Side-chain substitutions in a minibinder against bacterial DNA primase

The target was a bacterial DNA primase, represented by this sequence: MAHQSHLRPDSARIGTIDFPTVNRAALAALPALLGRWLPDGKKQGHEWVSRNPKRGDRKPGSFSVNLNTGRWADFAEADARGGDVISLAAYLASVTQYEAACELAKMLGLKGGAE

The starting minibinder had this sequence: MSEEGKEAMEFRFKYIKKAKKMSNEELVKKFLELIRKKARGEPFNEEERIVLWVILNALEERIEKDPSKFSKEVIELVEKEIESYN

Predicted complex (target, then binder):
Amino acid sequence: MAHQSHLRPDSARIGTIDFPTVNRAALAALPALLGRWLPDGKKQGHEWVSRNPKRGDRKPGSFSVNLNTGRWADFAEADARGGDVISLAAYLASVTQYEAACELAKMLGLKGGAE
Amino acid sequence: MSEEGKEAMEFRFKYIKKAKKMSNEELVKKFLELIRKKARGEPFNEEERIVLWVILNALEERIEKDPSKFSKEVIELVEKEIESYN
């Protein structure tokens, strides 16, 4: 929908990764992905509630992921938020969204998971 | 941080319970209050970010179930706030 504030490569211009397709598949698998990425978190209604592993926070509650939409936020930091699973993966792994999309495609067995 | 994280977690938990009991009109009123603050450029603290998150998610769910209960203007503002995460 709306672009991030930074320039992003157009997915059609960077190989075969289709961000909408990757996000939909990742959203469908989101509880399993979060069990791996945020294992200390817990499901609370439609959300996965966790500590933010990037801040060294050892208590749950500052980080939330909406399981229905993939929207996520760290309430302790105004700028740590995103609207989809690719952006979440990119944030957690400290990589570009393109790199995160490639890894997700590979994990999920999708066409164009770059190797 | 454990004391601040613990307080934010407890606040969030209580506010989610509160939001489930709020009427559509109460949710909209709170949402508009926060959106007007944001439009004025006023900074949000952690609790206000939590409240906006909880209210936005609640409104999104209720609009999806029955959009006829909400004005076009409210729906557009909700969609704009969702888009701000992109």

All structures and outcomes described here were predicted by computation, and none was measured.

The first variant, R12->V + E64->L, ranked better than the starting design. In binder helix 1, R12 had formed a salt bridge with target E47 and hydrogen bonds with Q44 and S64. Valine gave these up and lay against target V49 and F75, while binder M9 and F13 gained contacts nearby. Improved nonpolar packing was a plausible cause, since position 64 made no lasting contact, but neither substitution was tested alone. This variant became the baseline.

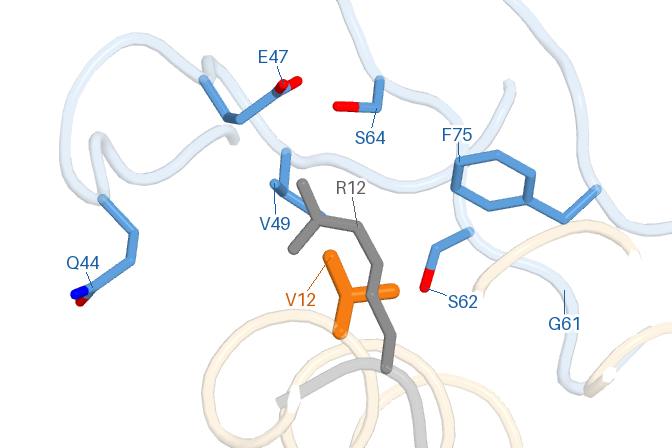
R12->V near target E47, V49 and F75, with the old side chain gray, the new one orange and target residues blue. Only one of the repeated predictions is pictured each time, with dashes for its possible hydrogen bonds; a bond that most other predictions lack is treated as absent in the text.

With V12->H + K20->E, the modelled interface improved. Histidine kept the contacts with target V49 and F75 and added hydrogen bonds to E47 and S62, suggesting that a compact polar ring suited this mixed surface. Binder position 20 only grazed target G45 before and after. Both substitutions were carried into the new baseline.

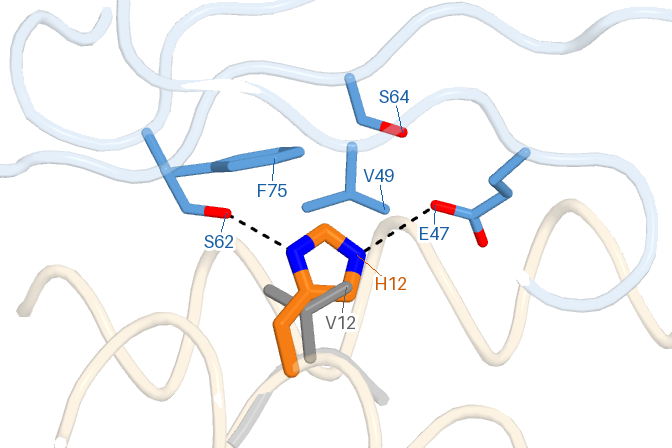
V12->H beside target E47, V49, S62 and F75.

H12->Y + W53->F ranked far worse and was discarded. W53, in binder helix 3, had stretched across the target strands and donated a hydrogen bond to E47. Phenylalanine, smaller and lacking the ring nitrogen, retained target R71, W72, A73 and F75 but lost E47, S64, V65 and N66. Tyrosine replaced the histidine's hydrogen bonds with a bond to target S64. Either change could have been costly.

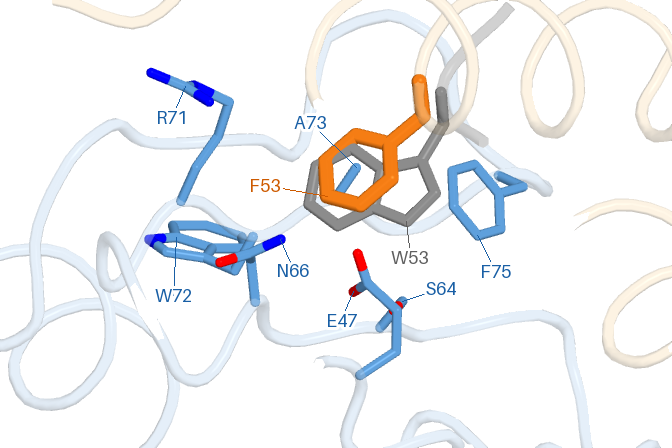
W53->F facing target E47, R71, W72 and F75.

E4->M + H12->W was predicted to be highly damaging. Tryptophan still touched target V49 and F75 but formed no hydrogen bonds to E47 or S62, and binder M9, F13 and I16 all lost packing. The bulky ring may have disturbed the seating of helix 1. Binder position 4 lost only a marginal contact with target P60.

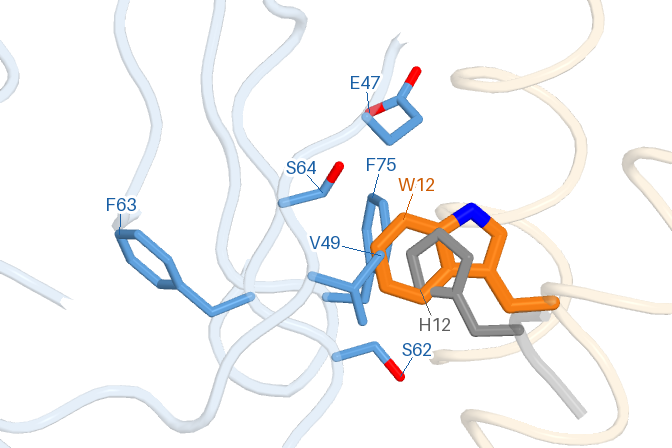
H12->W among target E47, V49, S62 and F75.

The modelled interface deteriorated sharply with H12->N + W53->A. Of the broad target surface beneath the tryptophan, alanine reached only F75. Asparagine bonded to target S64 in place of E47 and S62, and no longer touched F75. Removing both rings probably left the central patch poorly covered.

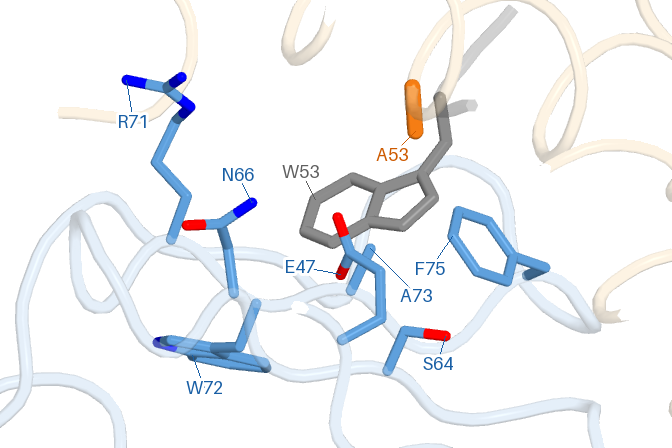
W53->A opposite target E47, W72, A73 and F75.

F13->M + E61->Q was predicted to be tolerated, with no clear gain, so the baseline stood. Methionine covered target K42, Q44 and V49 as phenylalanine had, implying that an aromatic ring was unnecessary there. In binder helix 3, position 61 switched its hydrogen bond from target H46 to N68.

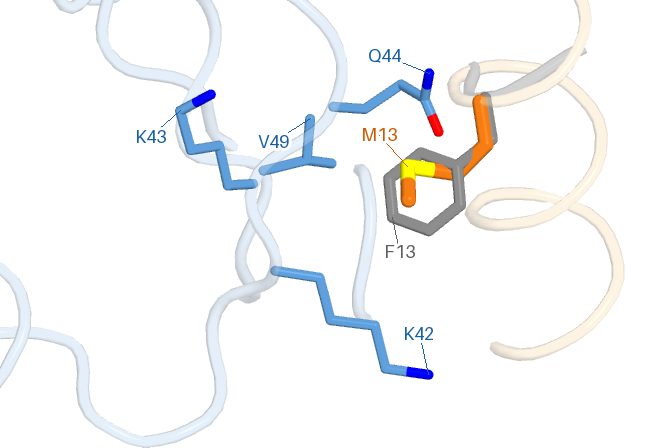
F13->M alongside target K42, Q44 and V49.

I16->N + I82->E ranked worse. Binder I16 had rested against target Q44 and E47. Asparagine hydrogen-bonded to both, but binder N57 lost its own bond to that glutamate. In binder helix 4, E82 kept little of the isoleucine's contact with target R71. Polar groups must shed water to enter an interface, and the new bonds may not have repaid that cost.

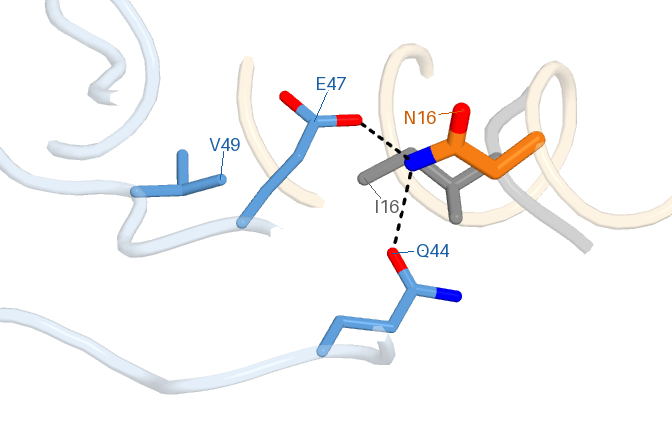
I16->N next to target Q44, E47 and V49.

K38->E + E61->A left the ranking essentially unchanged and was not kept. The first substitution, in binder helix 2, removed a positive charge near target R81, and the second removed the hydrogen bond to target H46. Either both interactions were minor, or relief of the repulsion offset the lost bond.

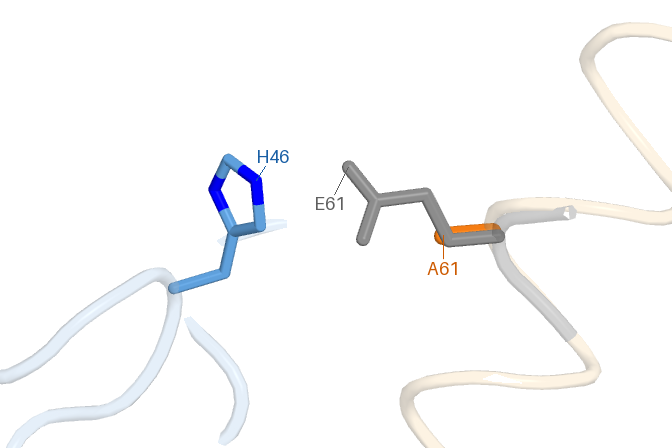
E61->A with target H46.

V54->M + E81->R ranked far worse. In binder helix 3, methionine pressed against target E47, which valine had scarcely reached. Binder H12 lost its hydrogen bond to that glutamate, so the longer side chain may have intruded on a polar network. Binder position 81 lost a faint contact with the target's R81, and its charge reversal could also have contributed.

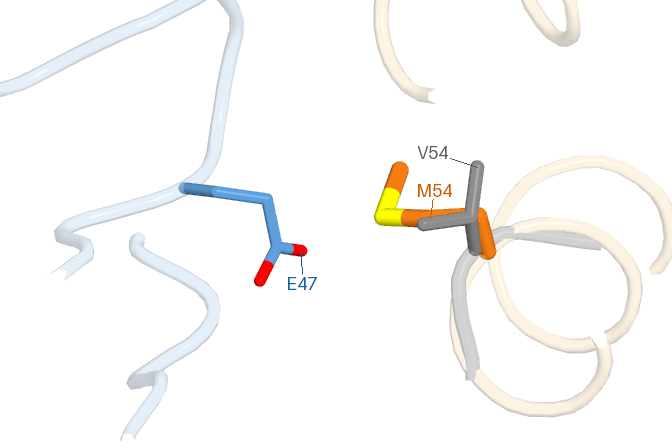
V54->M beside target E47.

E4->V + E20->D was predicted to be neutral and was not adopted. Valine settled against P60 in a target loop, while the shorter aspartate lost a glancing contact with target G45. These outlying positions of binder helix 1 appeared to matter little.

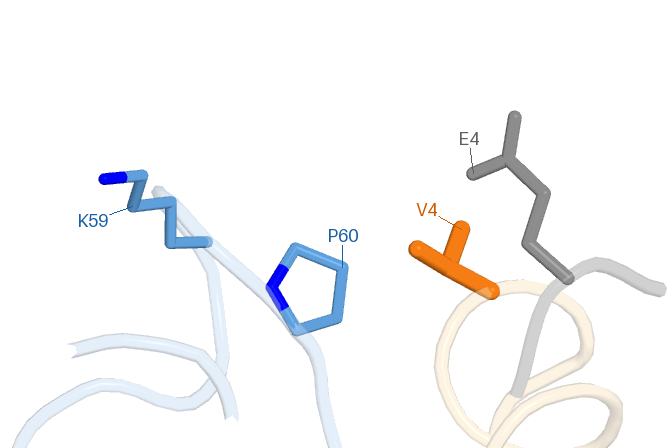
E4->V near target K59 and P60.

For A8->Y + W53->V, the prediction was severe damage. Valine touched only target F75, losing the rest of the tryptophan's footprint and its hydrogen bond to target E47. Hydrophobic character without reach seemed insufficient. Tyrosine in binder helix 1 merely brushed target S62, although a penalty from its bulk could not be excluded.

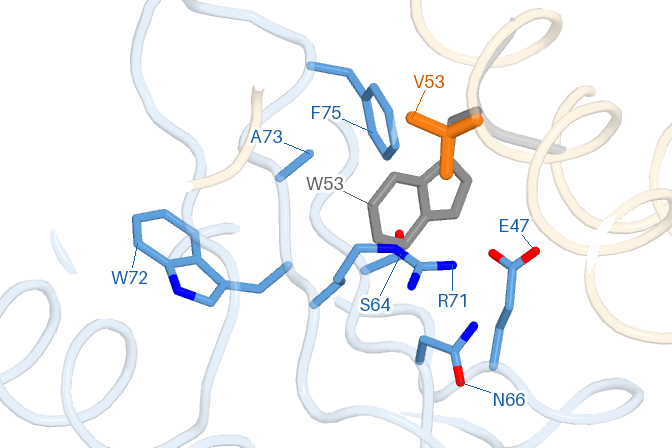
W53->V across from target E47, R71, W72 and F75.

The modelled interface deteriorated with E4->K + Y85->Q. Near the end of binder helix 4, Y85 had lain against target R71, R81 and G82, with a main-chain hydrogen bond to G83. Glutamine only skimmed this patch and lost the bond, and binder W53 also lost some packing. Because position 4 was peripheral, the missing tyrosine was the likelier cause.

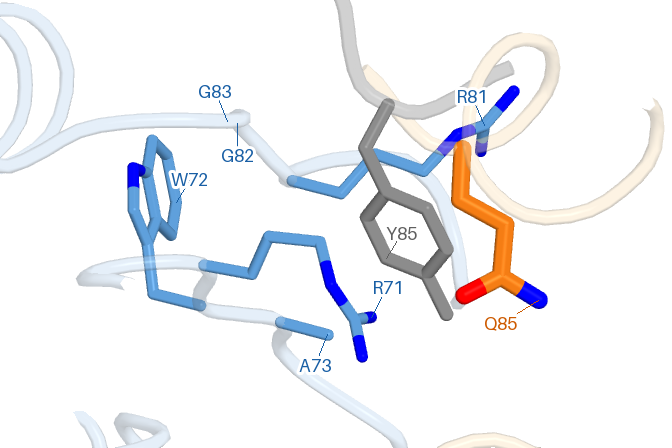
Y85->Q by target R71, R81, G82 and G83.

E20->N + R49->Y ranked level with the baseline, which was retained. In binder helix 3, tyrosine preserved the arginine's packing against target F75 and A78 but not its hydrogen bond to the F75 backbone, suggesting that the bond was dispensable. Binder N20 made no persistent contact.

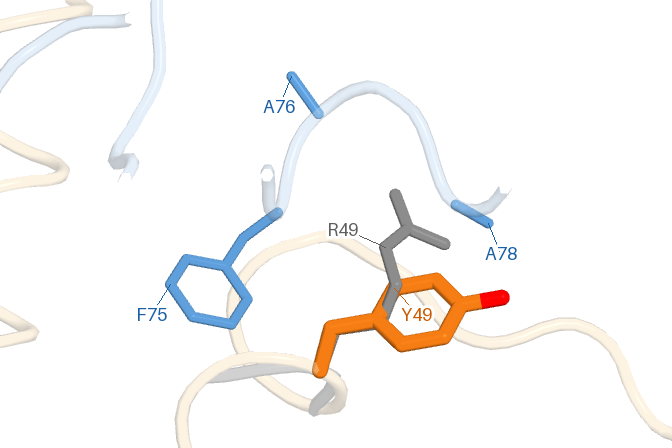
R49->Y against target F75, A76 and A78.

E4->M + I82->A was predicted to be tolerated but brought no advantage. Methionine did not engage the target, and alanine gave up most of the contact with target R71. That packing therefore seemed minor, which pointed to N16 or the added negative charge as the problem in I16->N + I82->E.

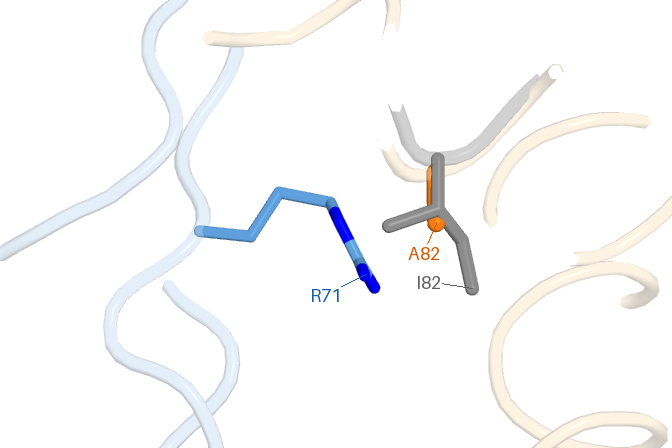
I82->A next to target R71.

I16->F + N57->S ranked worse. From binder helix 3, N57 had linked target E47, N66 and R71 through hydrogen bonds, whereas the shorter serine reached only E47. Phenylalanine touched target Q44 but not E47, and binder W53 lost contact with target V65 and N66. The thinner polar network, the larger side chain at 16, or both could have been responsible.

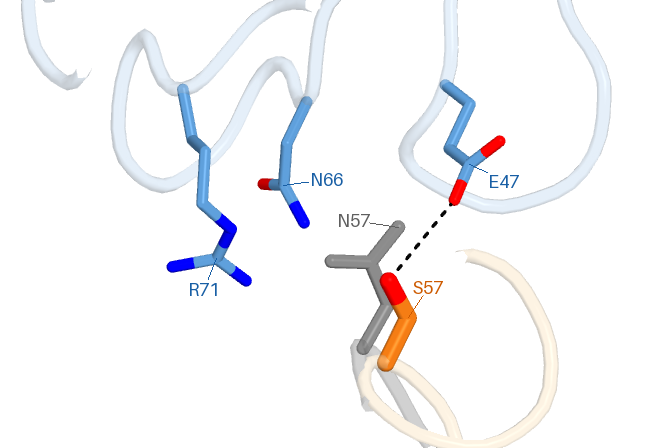
N57->S amid target E47, N66 and R71.

E4->Q + F13->I made no appreciable difference to the ranking and was not kept. Isoleucine held on to target Q44 but lost K42 and V49, while glutamine gained contact with target P60. The full reach of binder F13 was apparently not required.

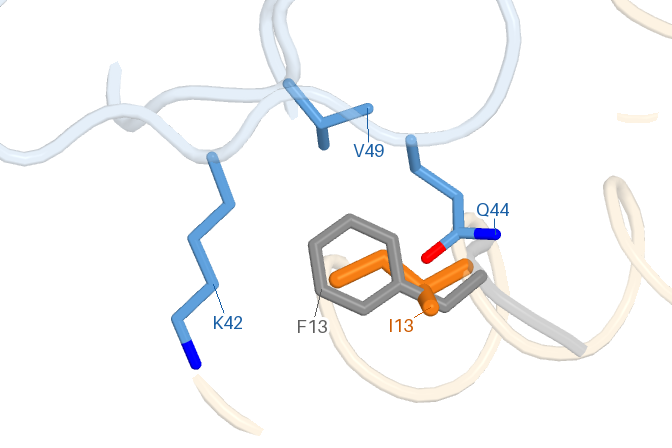
F13->I facing target K42, Q44 and V49.

The best design was the second variant, which ranked far better than the start and had a confidently predicted interface. Its net changes were R12->H + K20->E + E64->L, giving this sequence: MSEEGKEAMEFHFKYIKKAEKMSNEELVKKFLELIRKKARGEPFNEEERIVLWVILNALEERILKDPSKFSKEVIELVEKEIESYN

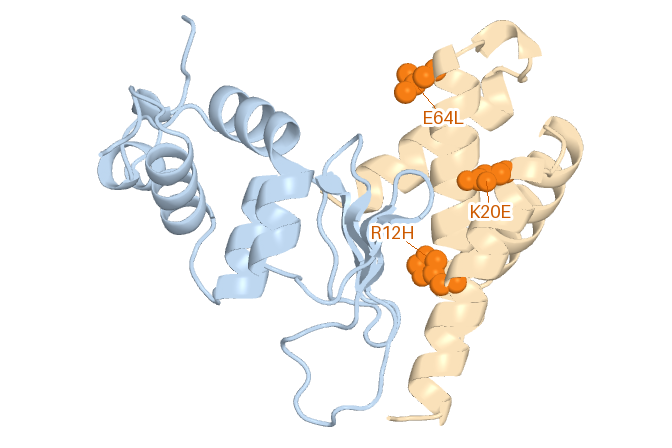
The final complex, with the target pale blue, the binder pale orange and side chains that differ from the start as orange spheres.

The predictions favored a binder that covered target V49 and F75 while supplying hydrogen bonds to target E47. On the binder, this meant a compact polar ring, histidine, at 12, a broad tryptophan at 53 and an asparagine amide at 57, supported by an aliphatic side chain at 16 and tyrosine at 85. These preferences were inferred from paired substitutions. Binder positions 4, 13, 20, 38, 49 and 61 accepted changes, and 82 accepted alanine. The predictions disfavored variants that shrank W53, N57 or Y85, put a larger ring or asparagine at 12 or 16, or extended position 54 toward target E47.